# Editing a minibinder against a DUF2267 domain-containing protein

The target is a bacterial DUF2267 domain-containing protein.

Target sequence: MPKEDVFASTVQKTNLLLKDIENELGWVDSKNKVYSLLRAVVQTLRDRLTVDEASDFGAQLPMLLRGIFYEGWRPSRVPIKFDRAEFIGEVERRFPSDPELPTEKMIHAVLAALGRYVTKGEMDDVKNMLPKDFRILFPE

Starting binder sequence: GLSKEFIDEVMEELKKMAKIFKEFAKQMFGDDAEKELRRFIMAMVMYLMNDKGAKIEQVRAIQDKIEELIEEGVSAEELIDEVEEALKQV

Co-folded model of the target and the binder:
């Protein structure tokens, strides 16, 4: 089975995901900025989850994006029990705030777009690990 | 240690993904593409080792080695060669 078809698909899926986020946020010609935002959100979420849950969530991402999930991951130190404000602050540390958009809106856009690759059951598992005030960051 | 089959599978997948990411990174990051490719290589090795059942001690040892090489400024091509040699040692 040629693996090039799987890899070509992952590039297409990644580009579509980045475009969806770009469009949701009203950004123009900003794929590298969107990629940086995606990295910040995914890595902050990864660090808030247990090792097992982070691994399960990461495995559902397009192949090109799975690497982001593992970059700099220190499983012996997770979960870092951020409350919601600390979670948002950590995303801001990794991705400086856009002056026109609240960071919560940017997080929501990323998580909504990721919902196309992660099953509802897995997304619900993630939500159930987090305090209920995090739910506003996630798609319904 | 890790079997030859394990190492060969990791390296085959890593090289394919790195080639694809290299072209993606050129378009996305311009002058920063080499830096992003090295970050991608590290992250993908950790993913592949974990996905294929390496022990956490082995994954950590490889992570530490790759981080050292990236700080030394080795090229992405050199990094891939060094990963293969490092996998033989754990």
């Amino acid at each position: 089975m040629p693996k090039e078809d799987v890899f070509a698909s992952t590039v297409q899926k990644t580009n579509l995901l980045l475009k969806d986020i770009e469009n949701e946020l009203g950004w123009v010609d900003s794929k590298n900025k969107v990629y940086s935002l995606l990295r910040a959100v995914v890595q902050t979420l990864r660090d808030r989850l247990t090792v097992d849950e982070a691994s399960d969530f990461g495995a559902q991402l397009p192949m090109l994006l799975r690497g982001i999930f593992y970059e700099g991951w220190r499983p012996s130190r997770v979960p870092i029990k951020f409350d919601r404000a600390e979670f948002i602050g950590e995303v801001e540390r990794r991705f400086p705030s856009d002056p026109e958009l609240p960071t919560e809106k940017m997080i929501h856009a990323v998580l909504a777009a990721l919902g196309r690759y992660v099953t509802k059951g897995e997304m619900d598992d993630v939500k159930n690990m987090l305090p209920k005030d995090f739910r506003i960051l996630f798609p319904e | 240690g890790l079997s030859k089959e394990f190492i060969d599978e990791v390296m085959e997948e890593l090289k394919k993904m790195a080639k694809i990411f290299k072209e993606f990174a050129k378009q996305m990051f311009g002058d920063d593409a080499e830096k992003e490719l090295r970050r991608f290589i590290m992250a993908m090795v950790m993913y592949l080792m974990n996905d294929k059942g390496a022990k956490i001690e082995q994954v950590r040892a490889i992570q530490d080695k790759i981080e050292e090489l990236i700080e030394e400024g080795v090229s992405a091509e050199e990094l891939i060669d060094e990963v293969e040699e490092a996998l033989k040692q754990v």

Every structure and change in binding described here is computed, not measured.

## 1. p.Ala43Tyr

Does p.Ala43Tyr impair predicted binding to the target?

Result: Yes, severely. Binder Ala43, on helix 2, sits against target Gly67 and Glu71. With tyrosine there is no reliable bound pose, which suggests that the ring cannot fit. The starting design remains the running best.

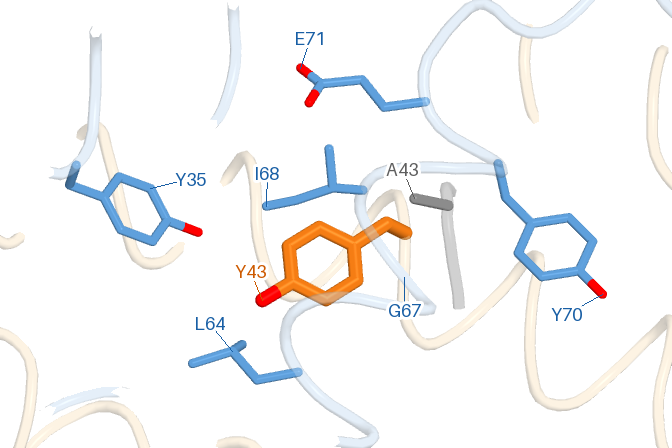
p.Ala43Tyr, with the old side chain gray, the new one orange, and target residues including Gly67, Tyr70 and Glu71 blue. The close-ups each come from a single predicted structure, whose polar contacts are dashed; the discussion ignores those that don't recur across predictions.

## 2. p.Phe24Gly

What does p.Phe24Gly do to predicted binding?

Result: It greatly impairs binding. On helix 1, binder Phe24 nestles among target Thr14, Leu18, Tyr35 and Leu64. The mutant cannot be placed confidently, probably because glycine empties this largely hydrophobic patch and may loosen the helix.

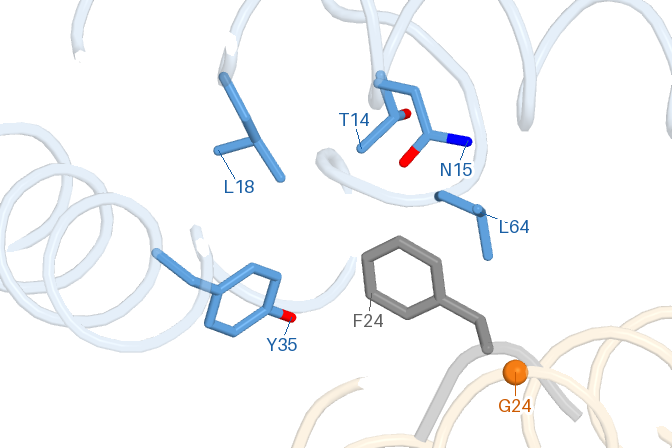
p.Phe24Gly, overlaid on the earlier design's pose, with target Thr14, Leu18, Tyr35 and Leu64.

## 3. p.Met28Tyr

In predicted binding, is p.Met28Tyr an improvement or a regression over the running best?

Result: A large regression. Binder Met28, on helix 1, lies against target Lys31 and Asn32. Tyrosine gives no convincing complex, perhaps because a rigid ring cannot follow the surface as flexible methionine does.

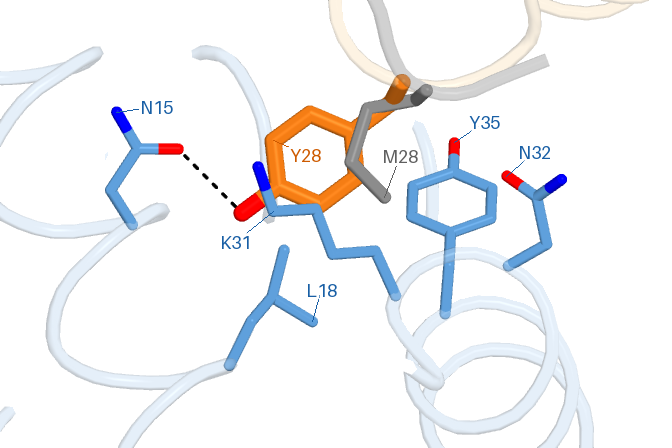
p.Met28Tyr with target Lys31, Asn32 and Tyr35.

## 4. p.Met42His

Is p.Met42His expected to impair binding?

Result: Yes, binding is impaired. Binder Met42, on helix 2, grazes target Glu71, whereas histidine holds no lasting contact. Nearby binder residues gain contacts, but binder Met17 leaves target Phe7 and Leu64, and those losses may outweigh the gains.

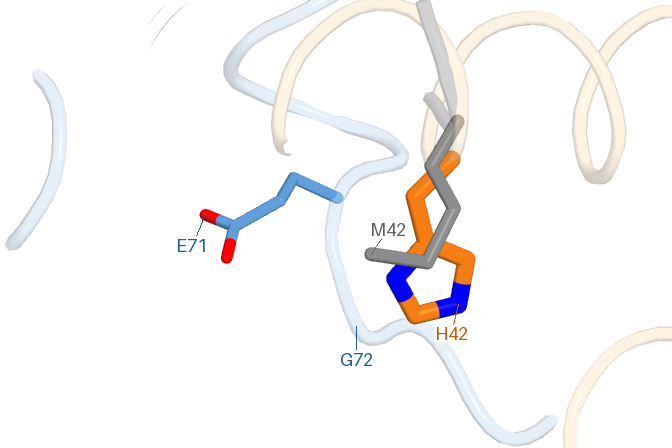
p.Met42His with target Glu71 and Gly72.

## 5. p.Phe29Asp

How does p.Phe29Asp affect modelled binding?

Result: It weakens binding sharply. Binder Phe29, on helix 1, rests on target Asn32 and Tyr35. Aspartate leaves the pose uncertain, plausibly because a short, charged group is a poor substitute for aromatic packing.

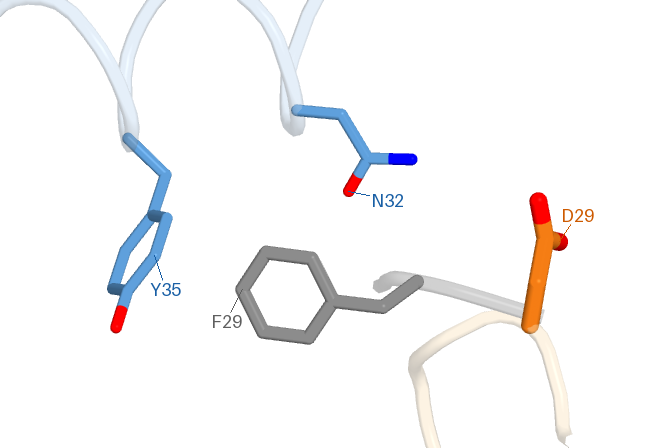
p.Phe29Asp with target Asn32 and Tyr35.

## 6. p.Arg39Lys

For computed binding, is p.Arg39Lys a step forward or back?

Result: A long step back. Binder Arg39, on helix 2, forms a salt bridge with target Glu71 and lies against the target's own Arg39 despite their like charges. Lysine keeps the bridge and the nearby positive charge but loses that arginine packing, which may need a flat guanidinium group. Binder Met17 also leaves target Phe7 and Leu64.

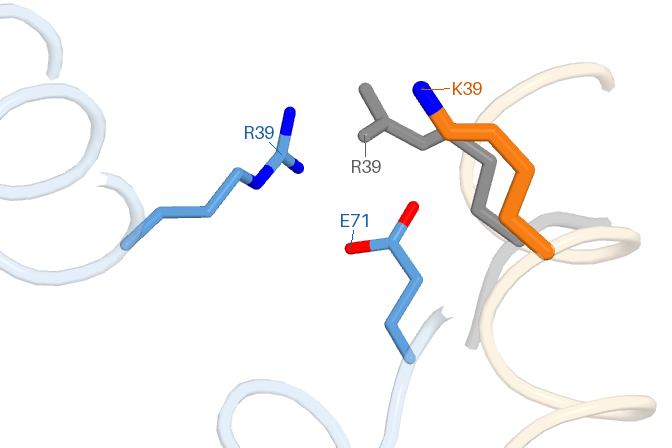
p.Arg39Lys with target Arg39 and Glu71.

## 7. p.Phe40Val

Does p.Phe40Val impair predicted binding?

Result: Yes, greatly. Binder Phe40, on helix 2, presses against target Leu64. Valine only brushes target Leu64 and Tyr35, and binder Met17 loses that leucine too. Valine appears too short to cover this hydrophobic spot.

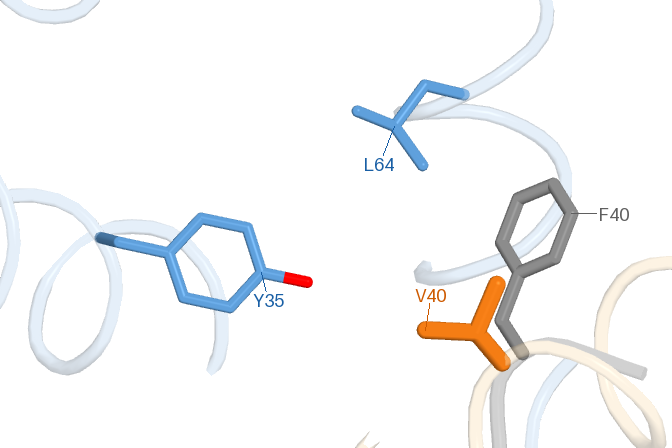
p.Phe40Val with target Tyr35 and Leu64.

## 8. p.Val59Ile

What is p.Val59Ile predicted to do to binding?

Result: It enhances binding, and this mutant replaces the start as the running best. Neither side chain at this helix 3 position steadily touches the target here, so direct contacts do not explain the gain. The fit may shift: binder Ile20, Phe40 and Ala43 pick up target Met63, Gly67 and Tyr70, respectively, while binder Lys16 and Met17 lose contacts.

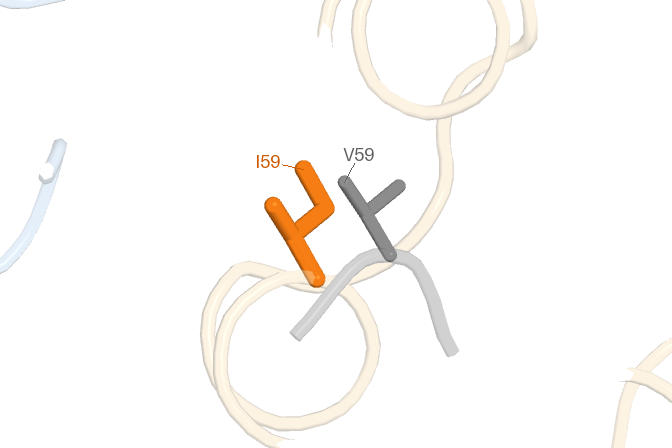
p.Val59Ile, with no target residue near enough to draw.

## 9. p.Asn50Leu

In modelled binding, is p.Asn50Leu an improvement or a regression over the running best?

Result: A regression. Binder Asn50, on helix 2, hydrogen-bonds to target Ser55 and touches target Trp73. Leucine keeps the tryptophan contact and adds target Tyr70, but the extra packing apparently cannot repay the lost hydrogen bond.

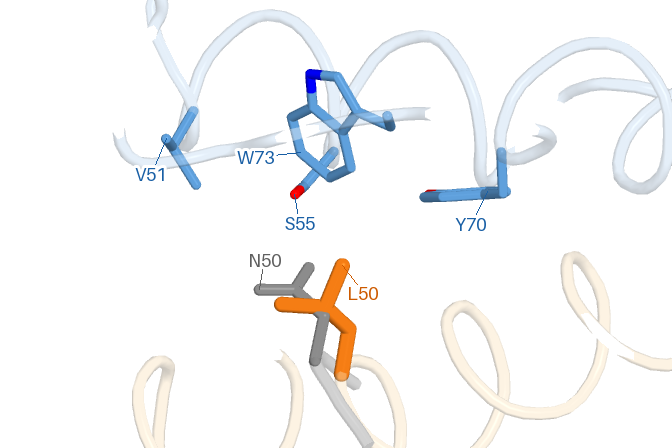
p.Asn50Leu with target Ser55, Tyr70 and Trp73.

## 10. p.Glu36Phe

Does p.Glu36Phe weaken computed binding?

Result: Yes, by a wide margin. Binder Glu36, on helix 2, makes a salt bridge with target Arg39. Phenylalanine yields no dependable pose. The negative charge may be needed to offset the two arginines that meet across the interface.

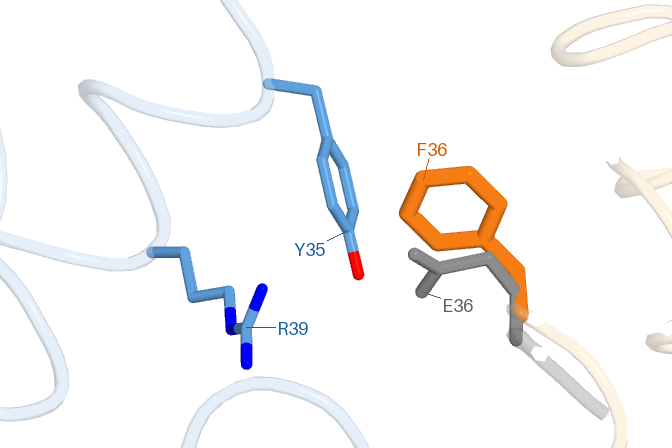
p.Glu36Phe with target Tyr35 and Arg39.

## 11. p.Met42Asn

What does p.Met42Asn do to predicted binding?

Result: It enhances binding and joins p.Val59Ile in the running best. Binder Met42 only skims target Gly72, whereas asparagine settles against target Glu71, and binder Arg39 gains packing with target Arg39. Since histidine fares poorly here, the benefit probably reflects asparagine's compact shape more than polarity alone.

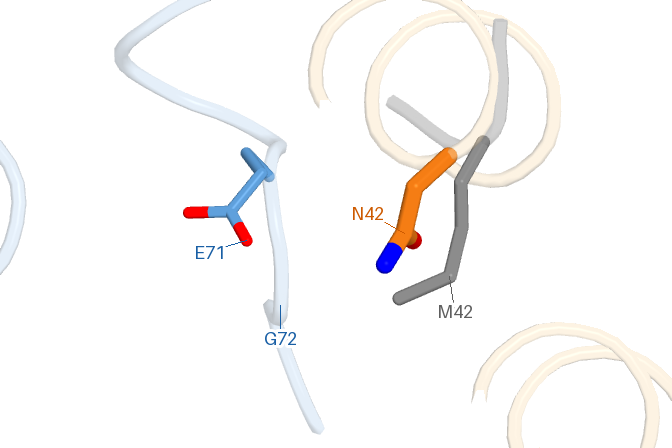
p.Met42Asn with target Glu71 and Gly72.

## 12. p.Arg39His

Is p.Arg39His expected to bind better or worse than the running best?

Result: Far worse. Histidine still touches target Glu71 but loses both the salt bridge and the packing against target Arg39. Shorter and mostly neutral, it removes the like-charge pairing, yet seems to give up much more than it saves.

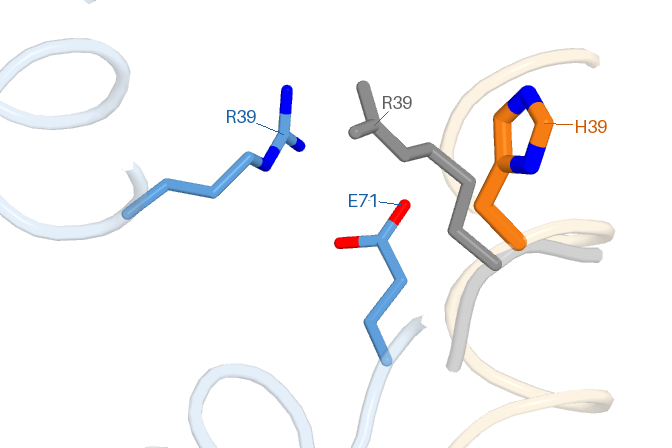
p.Arg39His with target Arg39 and Glu71.

## 13. p.Gln63Ala

Does p.Gln63Ala impair modelled binding?

Result: Yes, severely. From helix 3, binder Gln63 hydrogen-bonds to a target loop, at Arg74 and the backbone of Gly72 and Trp73. Alanine makes no stable contact, which suggests that the glutamine amide anchors this end of the interface.

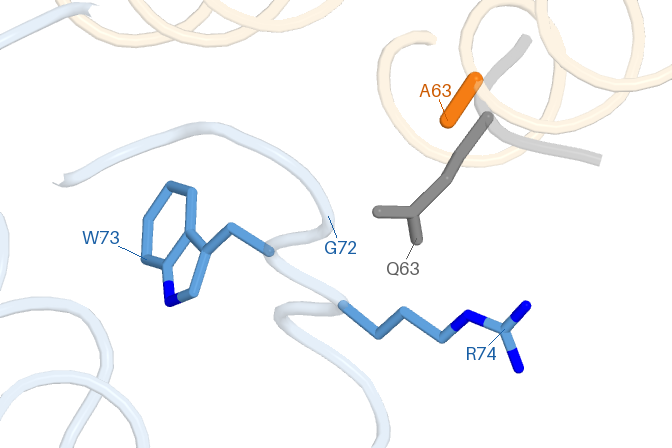
p.Gln63Ala with target Gly72, Trp73 and Arg74.

## 14. p.Met46Tyr

How does p.Met46Tyr change computed binding?

Result: It strongly impairs binding. Binder Met46, on helix 2, lightly touches target Tyr70 and Trp73, and tyrosine engages both more fully. However, binder Asn50 loses its hydrogen bond to target Ser55, and binder Met44 leaves target Arg66. The bulkier ring may displace its neighbours.

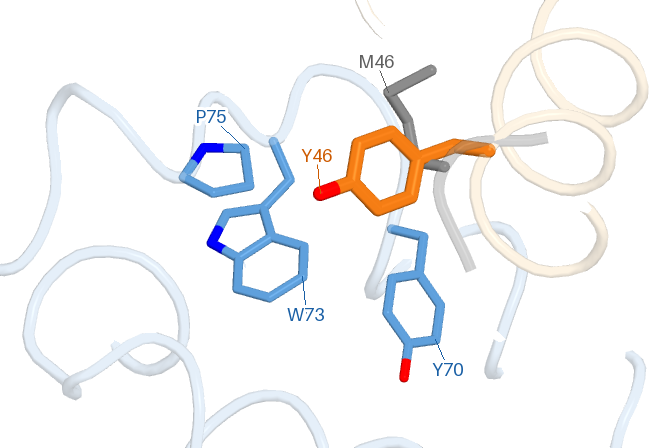
p.Met46Tyr with target Tyr70, Trp73 and Pro75.

## 15. p.Arg39Lys

With Ile59 and Asn42 in the binder, is p.Arg39Lys a predicted improvement or regression?

Result: A regression. Lysine touches target Glu71, this time without a salt bridge, and stays near target Arg39 without packing against it. Positive charge alone again seems unable to replace arginine's reach and shape.

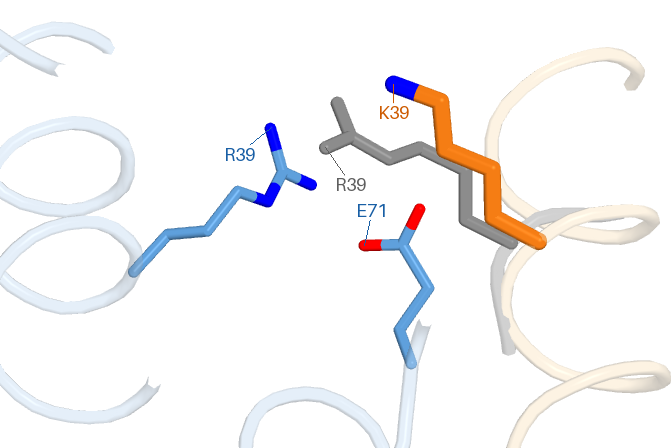
p.Arg39Lys with target Arg39 and Glu71.

## 16. p.Tyr47Glu

Is p.Tyr47Glu expected to impair binding?

Result: Yes, greatly. Binder Tyr47, on helix 2, lies against target Arg66 and Tyr70 and hydrogen-bonds to the arginine. Glutamate touches both and forms a salt bridge instead, while binder Met44 loses target Arg66 and other packing shifts. Charge pairing apparently cannot replace the ring's broad surface.

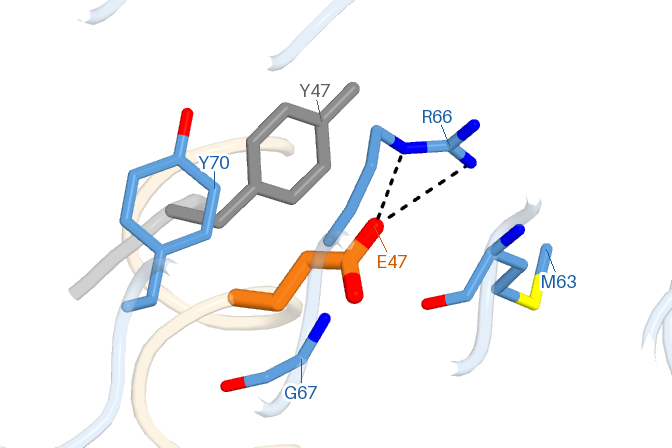
p.Tyr47Glu with target Met63, Arg66 and Tyr70.

## 17. p.Ala43Gly

What does p.Ala43Gly do to predicted binding?

Result: It greatly enhances binding, and the edit is kept. Binder Ala43 presses on target Gly67, Tyr70 and Glu71, which glycine merely grazes. Binder Lys16 regains target Phe7, binder Met17 regains target Leu64, and binder Met28 adds a backbone hydrogen bond to target Asn32, though some other helix 1 contacts lapse. Together with the tyrosine mutant, this suggests a spot so tight that even a methyl group hinders seating.

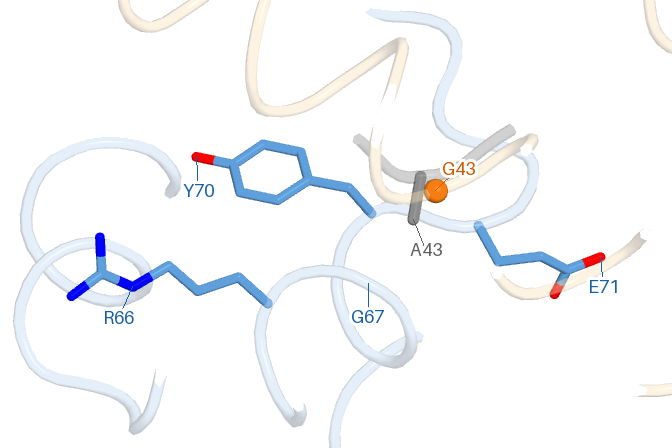
p.Ala43Gly with target Arg66, Gly67, Tyr70 and Glu71.

## Which design is best overall?

The best design carries p.Met42Asn, p.Ala43Gly and p.Val59Ile, and is predicted to bind far better than the start.

Final sequence: GLSKEFIDEVMEELKKMAKIFKEFAKQMFGDDAEKELRRFINGMVMYLMNDKGAKIEQIRAIQDKIEELIEEGVSAEELIDEVEEALKQV

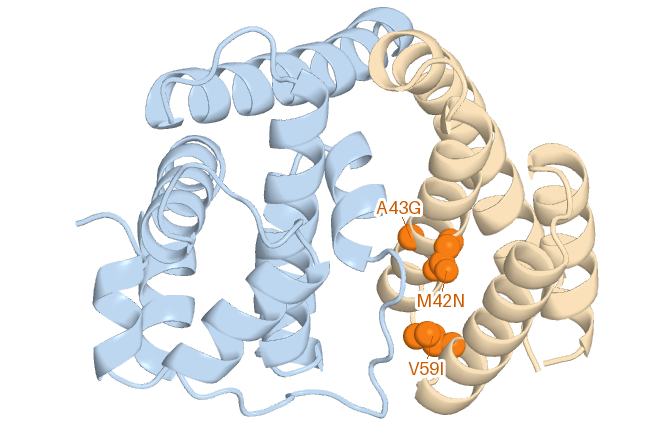
The final complex, with the target pale blue, the binder pale orange and side chains that differ from the start as orange spheres.

## What does this target want from a binder?

The predictions favor large hydrophobic side chains against the target's helices: binder Phe24, Phe29 and Phe40 around target Tyr35 and Leu64, with flexible binder Met28 alongside. They also favor aromatic binder Tyr47 against target Arg66 and Tyr70.

The favored polar contacts are specific. Binder Glu36 pairs with target Arg39, binder Arg39 with target Glu71, binder Asn50 with target Ser55, and binder Gln63 with the target loop from Gly72 to Arg74.

Near target Gly67 and Glu71, the models prefer small binder residues, glycine at 43 and asparagine at 42. Isoleucine is preferred to valine at binder position 59, perhaps indirectly, although it touches target Pro75 in the final complex.

In the binder, the predictions argue against tyrosine at 28, 43 or 46, histidine at 39 or 42, lysine at 39, and removing the aromatic or polar anchors. An added contact or salt bridge is no guarantee of better predicted binding when the surrounding fit suffers.